# Editing a nanobody against the iron donor protein CyaY

The target was the iron donor protein CyaY from Rhodospirillales: MDVNEFENLAQKTLEDLFEALDEAIGDVADVDFDNGILTVELDDGRQYIINKHTPNQEIWLSSPLSGAAHYAYGEAQVWTSTRGNEALKAVLAAEFKQITSRNIDLN

The starting nanobody, numbered sequentially rather than by an antibody scheme, was: QVQLVESGGGLVQAGGSLRLSCAASGFTFGALQMGWYRQAPGKQRELVAAIDLYGSTMYADFVKGRFTISRGNAKNTVYLQMNSLSVEDTAVYYCATLGRPASSGHLGEYWGQGTQVTVSS

Predicted starting complex, target first:
Amino acid sequence: MDVNEFENLAQKTLEDLFEALDEAIGDVADVDFDNGILTVELDDGRQYIINKHTPNQEIWLSSPLSGAAHYAYGEAQVWTSTRGNEALKAVLAAEFKQITSRNIDLN
Amino acid sequence: QVQLVESGGGLVQAGGSLRLSCAASGFTFGALQMGWYRQAPGKQRELVAAIDLYGSTMYADFVKGRFTISRGNAKNTVYLQMNSLSVEDTAVYYCATLGRPASSGHLGEYWGQGTQVTVSS
């Protein structure tokens, strides 16, 4: 993927995630998107960080539940874990469901 | 208040090594990410390496296994071990941290003043 395509795709992905998460859990977590970085701060102080890393053309997740994971844009037009088959949005939806007991739709 | 203290730059012969250090403080949770960027004269600032609060790392392609980023035993200290240096590595190296200051709680990106690395042939 060329650098401009990656930048646009990653930015849109993070913007869409921000809007969906802020709507779904913004009343019980501090959801913020600033300087191209998406964060979710839980009421106990734990934080999610989701941001892009252009040199590797990846989205990087730092999760207090599952740790760090890196995602590349795959053939199915889905951000997929570089170490497995997990989709970024599926991981986030499952973890925030675990934390908030809400069904979270990030698609 | 947020403070960044950098050290380790200097003059080195090609093929040599340097170790850069940066300590950051003043964040509510601690630094969420820490990293090193560099800027050569007339060029844009570029990522060298980054590490998150859980220890996961990222490197620019030009590093090619020569540099290693790590966090010290304290959560807010980052190191860059630079081996097999060449003249193309000559630049000002900046420590960058991402976090929420204890004083404000707003996510911010903070930069050190930079340390010069000069590689002579």

All structures and binding effects described here were predicted by computation, and none was measured.

## Leu53Ile, Met58Arg and Ser104Thr

The first variant combined Leu53Ile and Met58Arg in the binder's CDR2 with Ser104Thr in CDR3. The starting design had no reliable pose, so the original contacts were unknown. The predicted verdict was detrimental. The variant could not be placed reliably either, leaving the loss unexplained.

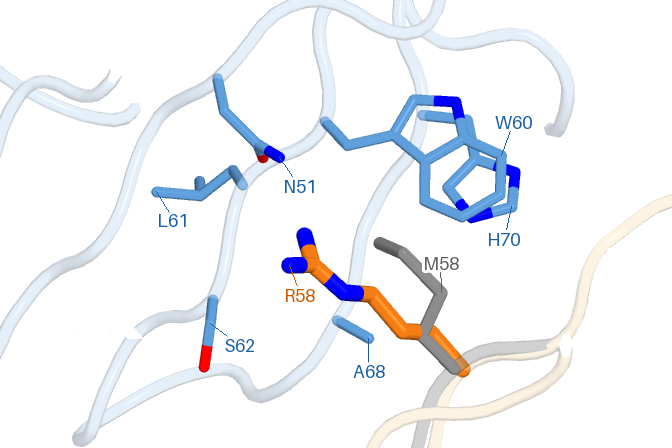
Met58Arg, with the old binder laid onto the new pose, showing the old side chain in gray, the new in orange, and target residues including Trp60 and His70 in blue. These views use one predicted model apiece and draw its polar contacts as dashes; the text follows the consensus of the predictions, so the two can differ.

## Tyr54Phe, Tyr59Lys and Arg100Ile

In CDR2, Tyr54Phe removed a hydroxyl and Tyr59Lys added a charge, while Arg100Ile removed a charge from CDR3. None had known partners. Together they likely disfavored complex formation relative to the starting design. No dependable pose emerged to suggest why.

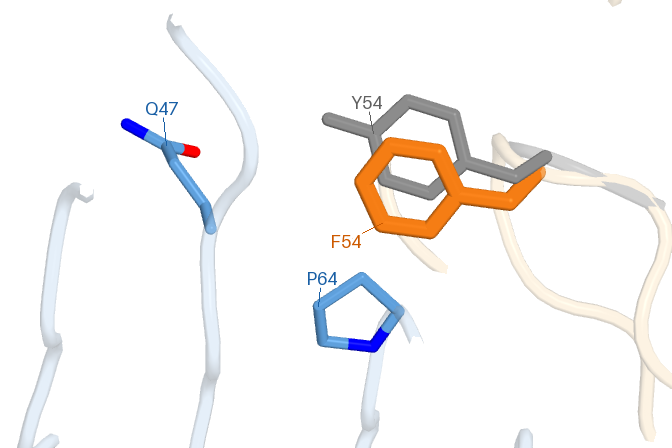
Tyr54Phe near target Gln47 and Pro64, with the old binder laid onto the new pose.

## Ser56Gly

Ser56Gly removed a small polar CDR2 side chain whose contacts were unknown. With this edit, the starting design was predicted to be outperformed, and the variant became the best design so far. A credible pose appeared, in which Gly56 grazed target Ala68. Added flexibility may have helped this particular sequence settle, since so slight a contact explained little.

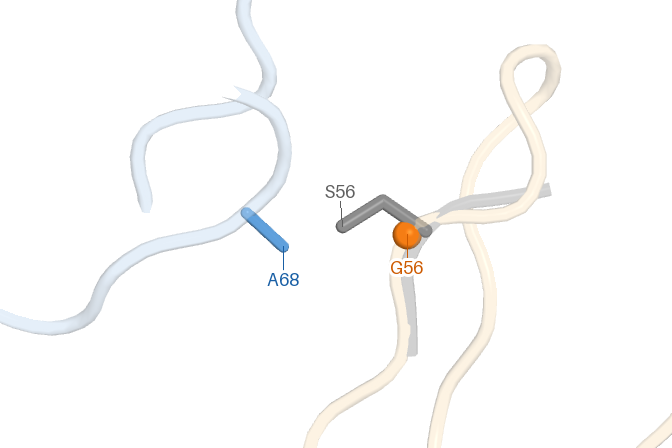
Ser56Gly near target Ala68, with the old binder laid onto the new pose.

## Met58Glu

Met58Glu placed an acid in CDR2, where methionine had rested against target Trp60 and His70. Predicted affinity fell sharply relative to the best design so far. The pose became uncertain, perhaps because a short, negative side chain covered these rings poorly and was repelled by the target's own Glu58.

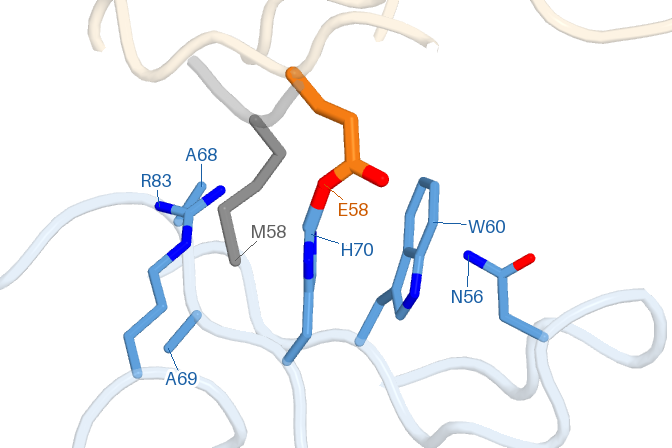
Met58Glu near target Trp60, Ala68 and His70.

## Gln33Leu, Tyr54Phe and Met58His

This variant carried Gln33Leu in CDR1 with Tyr54Phe and Met58His. Gln33 had packed against target Ile49 and Trp60, and Met58 against target Trp60 and His70. Tyr54 had hydrogen-bonded to the target's Gln47 backbone and lain against its Ser63 and Pro64. The combination was computed to be strongly detrimental. No reliable pose remained, and the loss of polar groups at binder positions 33 and 54 was one possible cause.

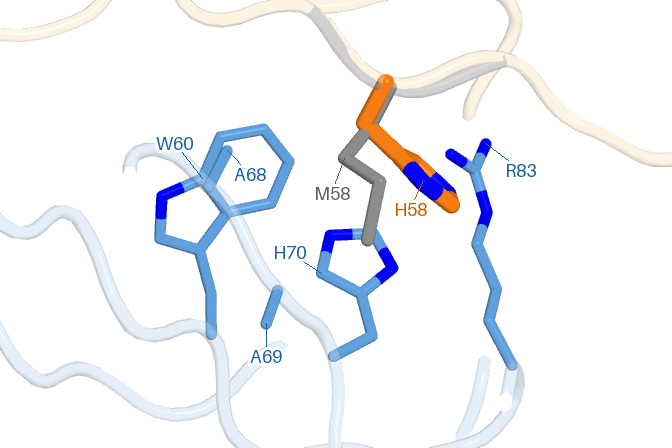
Met58His near target Trp60 and His70, laid onto the earlier pose.

## Leu32Ile, Gln33Ala and His106Ser

Leu32Ile and Gln33Ala altered two CDR1 residues that met target Ile49, with Gln33 also reaching target Trp60. His106Ser shortened a CDR3 residue that brushed target Asp34. These edits likely disfavored complex formation by a wide margin. The binding mode was unresolved, but the smaller side chains may have left gaps over the target's strands.

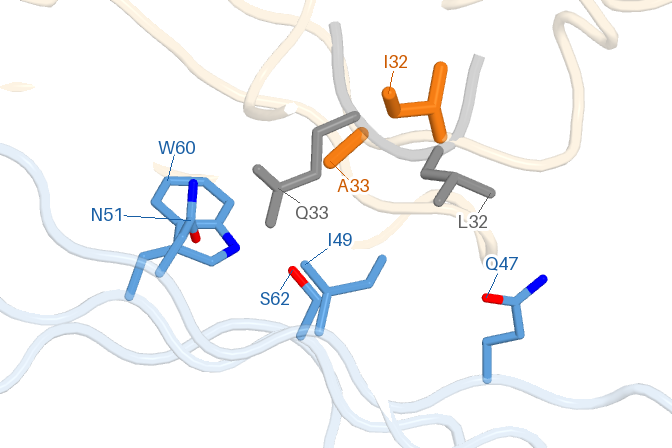
Gln33Ala and Leu32Ile near target Ile49, Asn51 and Trp60, laid onto the earlier pose.

## Leu32Val, Thr57Val and Glu109Met

Leu32Val shortened the side chain on target Ile49, Thr57Val changed a CDR2 residue skimming target Arg83, and Glu109Met replaced a CDR3 residue without a steady partner. The best design so far was expected to remain much the better binder. The variant had no trustworthy pose. Valine may have fallen short of target Ile49, although its effect was not isolated.

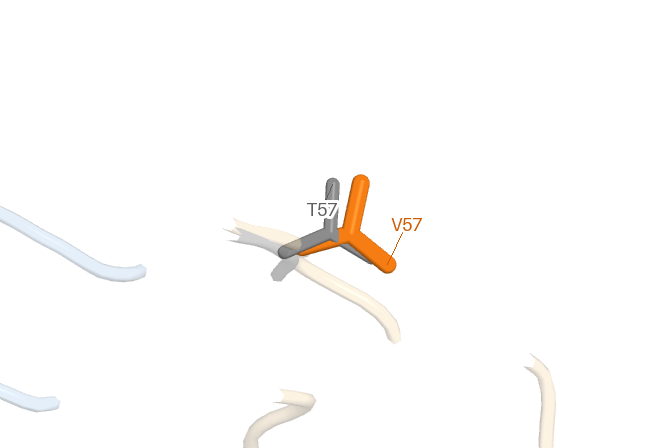
Thr57Val laid onto the earlier pose, with no target residue close enough to draw.

## Leu53Trp, His106Glu and Glu109Ser

Leu53Trp enlarged a residue lightly touching target Ile49, His106Glu put an acid near target Asp34, and Glu109Ser changed a position with no lasting contact. Modelled affinity dropped far below that of the best design so far. Placement became unreliable, with crowding by tryptophan and repulsion between acids both plausible causes.

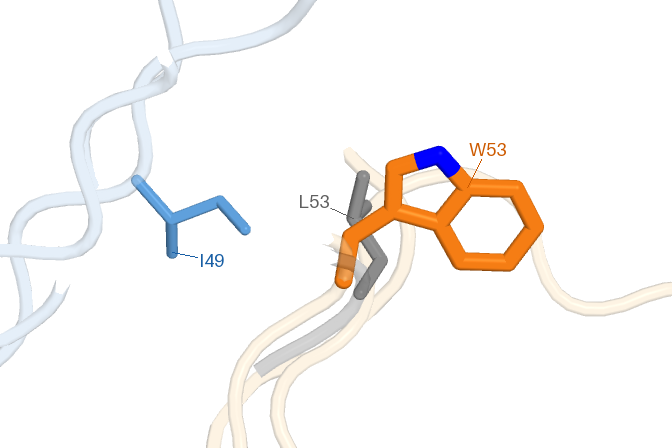
Leu53Trp near target Ile49, laid onto the earlier pose.

## Met58Ala, Arg100Ile and Gly108Arg

Met58Ala trimmed the side chain on target Trp60 and His70, alongside Arg100Ile and Gly108Arg in CDR3. Arg100 had formed a salt bridge with target Asp32 and a hydrogen bond to target Thr39, while Gly108 had grazed target Asn35. The prediction was strongly unfavorable. No convincing pose survived, possibly because ring packing and a charge pair were removed together.

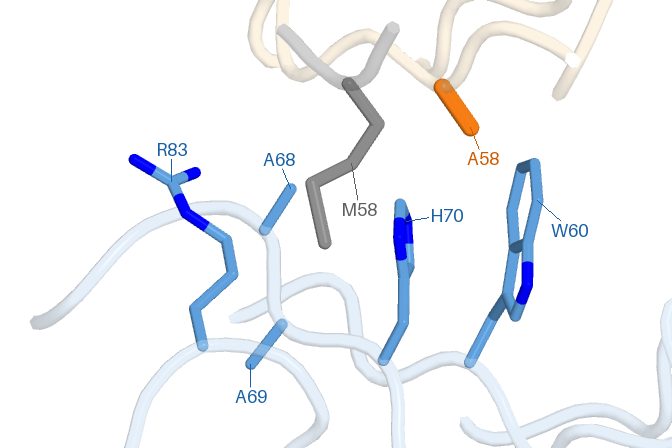
Met58Ala near target Trp60 and His70.

## Leu53Pro, Gly56Ala and Arg100Lys

Leu53Pro and Gly56Ala changed residues in light contact with target Ile49 and Ala68, respectively, and Arg100Lys changed the partner of target Asp32. Complex formation was likely much disfavored. The pose was indeterminate. Proline may have distorted CDR2, and lysine, though still positive, may not have reproduced arginine's hydrogen bonding.

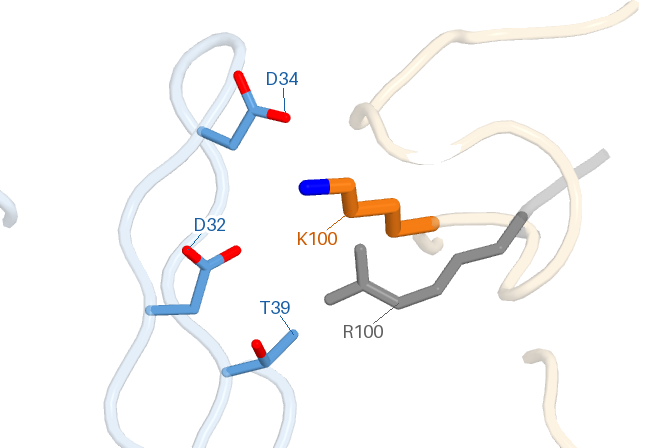
Arg100Lys near target Asp32, Asp34 and Thr39, laid onto the earlier pose.

## Leu32Thr, Ala50Val and Asp52Gly

Leu32Thr in CDR1, with Ala50Val and Asp52Gly in CDR2, altered residues that had sat against target Ile49, Trp60 and Ser62, respectively. The best design so far was predicted to bind far better than this variant. No secure pose was found. Threonine offered less nonpolar surface, valine may have crowded the target's tryptophan, and glycine left no side chain for its serine.

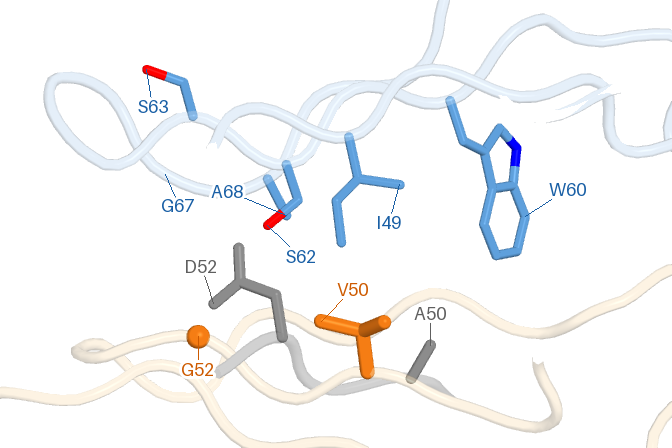
Asp52Gly and Ala50Val near target Ile49, Trp60 and Ser62.

## Leu53Asn, Tyr54Gly and Gly56Ser

Leu53Asn made the neighbor of target Ile49 polar, Tyr54Gly deleted the side chain by target Gln47, Ser63 and Pro64, and Gly56Ser restored serine beside target Ala68. Computed affinity decreased greatly. The variant could not be positioned with confidence, plausibly because CDR2 had lost much of its packing surface.

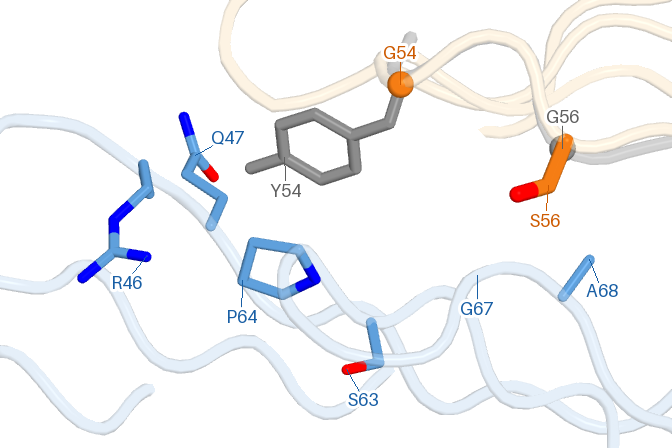
Tyr54Gly and Gly56Ser near target Gln47, Pro64 and Ala68, laid onto the earlier pose.

## Tyr54Val, Gly56Ser and Leu98Val

Tyr54Val replaced the ring beside target Gln47, Ser63 and Pro64, and Gly56Ser returned serine near target Ala68. Leu98Val shortened a CDR3 residue lying on target Ile37. The computed verdict was heavily detrimental. No clear pose remained, and both valines may have been too short to preserve the earlier contacts.

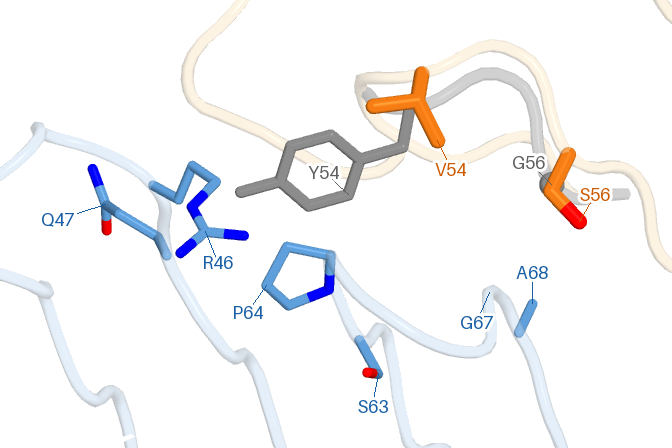
Tyr54Val and Gly56Ser near target Gln47, Ser63, Pro64 and Ala68, laid onto the earlier pose.

## Gly56Ser, Leu98Ile and Pro101Ser

Here Gly56Ser, beside target Ala68, accompanied Leu98Ile and Pro101Ser in CDR3. Leu98 had contacted target Ile37, whereas Pro101 had no steady partner. The edits likely favored complex formation, and all three were carried forward.

Ser56 now packed against target Ala68, Ile98 kept the contact with target Ile37, and Ser101 remained unengaged. Binder Leu107 also settled onto target Thr39, suggesting that the branched isoleucine or the loss of proline had adjusted CDR3. No single edit could be credited, but glycine at position 56 was evidently dispensable in this setting.

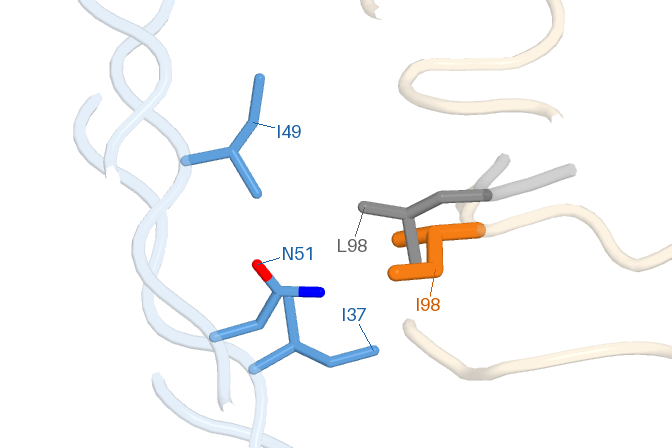
Leu98Ile near target Ile37, Ile49 and Asn51.

## Met58His, Arg100Phe and Gly108Thr

Met58His changed the residue on target Trp60 and His70, Arg100Phe removed the charge paired with target Asp32, and Gly108Thr added bulk where glycine had skimmed target Asn35 and Ile37. The best design so far was expected to stay far ahead as a binder. The variant lacked a dependable pose, perhaps reflecting the lost salt bridge and histidine's poorer fit against the target's rings.

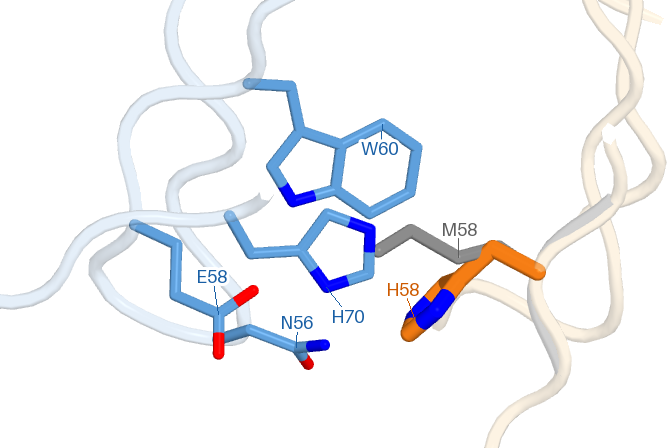
Met58His near target Glu58, Trp60 and His70, laid onto the earlier pose.

## Leu53Asn, Tyr54Val and Gly108Arg

Leu53Asn replaced a residue now packed against target Ile49, and Tyr54Val removed the ring by target Gln47, Ser63 and Pro64. Gly108Arg added a long side chain near target Asn35 and Ile37. Predicted affinity decreased relative to the best design so far.

The pose shifted. Asn53 brushed target Gly45 and Gln47, Val54 met target Gly45, and Arg108 lay against target Asn35. Binder Gln33, Tyr37 and Gln44 gained contacts with target Ile49, Trp60 and Asn56, respectively. These apparently did not compensate for the losses: binder Leu32 left target Ile49, binder Met58 left target Trp60, and binder Asp52 lost its hydrogen bond to target Ser62.

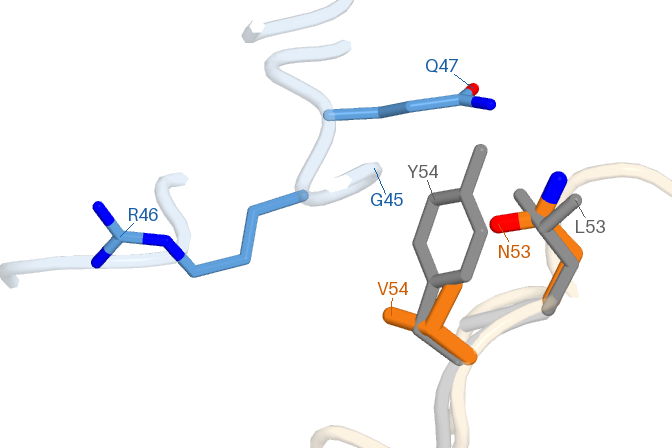
Tyr54Val and Leu53Asn near target Gly45, Arg46 and Gln47, with the old binder laid onto the new pose.

## Met58Arg, Ser103Thr and Ser104Thr

Met58Arg put a positive charge where methionine had covered target Trp60 and His70. Ser103Thr and Ser104Thr changed CDR3 residues without stable contacts. The predicted verdict was strongly beneficial, and this variant became the best design so far.

Binder Arg58 retained both ring contacts and added a salt bridge with target Glu58, while neither threonine engaged the target steadily. Binder Gln33, Tyr37 and Ile98 gained packing against target Trp60, Pro55 and Asn51, respectively. Arginine's combination of length and charge was the likeliest explanation, though it was not isolated. Met58Arg and Ser104Thr had also appeared in the unfavorable first variant, so any benefit seemed to depend on the surrounding sequence.

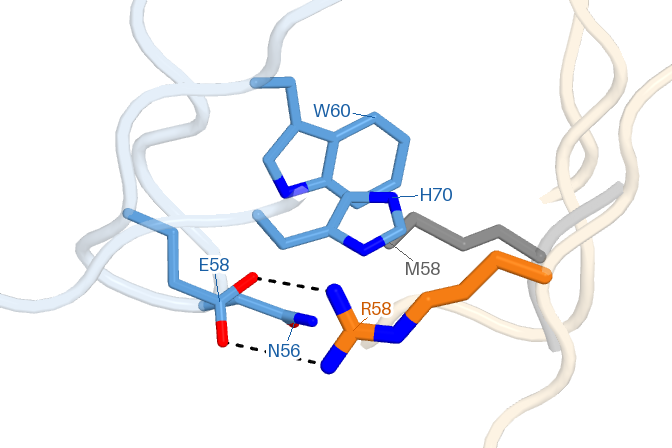
Met58Arg near target Glu58, Trp60 and His70.

## Ser56Thr, Arg58Asn and Ile98Leu

Ser56Thr enlarged a residue just touching target Ala68, and Arg58Asn shortened and neutralized the partner of target Glu58, Trp60 and His70. Ile98Leu reverted the residue on target Ile37 and Asn51. Together they likely disfavored complex formation severely and were not kept. No reliable pose remained, probably in part because asparagine offered neither arginine's reach nor its salt bridge.

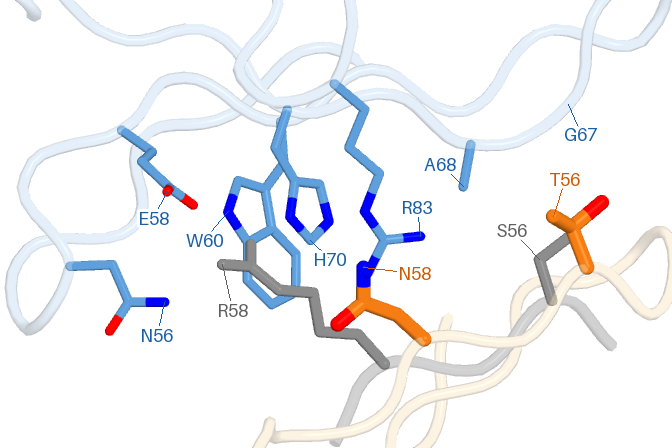
Arg58Asn and Ser56Thr near target Glu58, Trp60, Ala68 and His70.

## Met58Arg, Leu98Ile, Pro101Ser, Ser103Thr and Ser104Thr together

The best design overall carried these five edits, had a confidently modelled interface, and was predicted to bind far better than the starting design.

Its sequence was: QVQLVESGGGLVQAGGSLRLSCAASGFTFGALQMGWYRQAPGKQRELVAAIDLYGSTRYADFVKGRFTISRGNAKNTVYLQMNSLSVEDTAVYYCATIGRSATTGHLGEYWGQGTQVTVSS

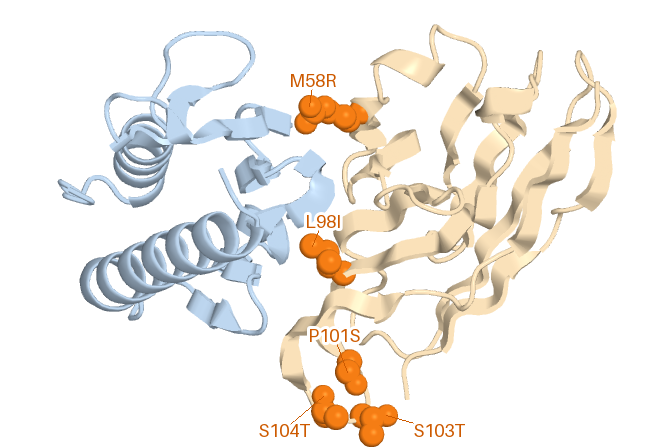
The final complex, with the target in pale blue, the binder in pale orange, and side chains differing from the start as orange spheres.

The predictions favored a binder that covered the target's strands and met their acids with positive charge. Arginine suited binder position 58, where it paired with target Glu58 and lay across target Trp60 and His70, and position 100, where it paired with target Asp32.

Nonpolar side chains supplied much of the packing. Binder Leu32 and Leu53 covered target Ile49, binder Ile98 and Leu107 covered target Ile37, and the binder's framework Leu47 and small Ala50 met target Trp60. Hydrogen bonds joined binder Gln33 to target Asn51, Tyr37 to target His53, Asp52 to target Ser62, Tyr54 to the backbone of target Gln47, and His106 to target Asp34.

Among changes to avoid, only glutamate at binder position 58 was tested alone. More tentatively, because the edits came in groups, the predictions disfavored alanine, histidine or asparagine there, replacing binder Arg100 or Tyr54, and shortening or reshaping the binder's leucines at positions 32 and 53.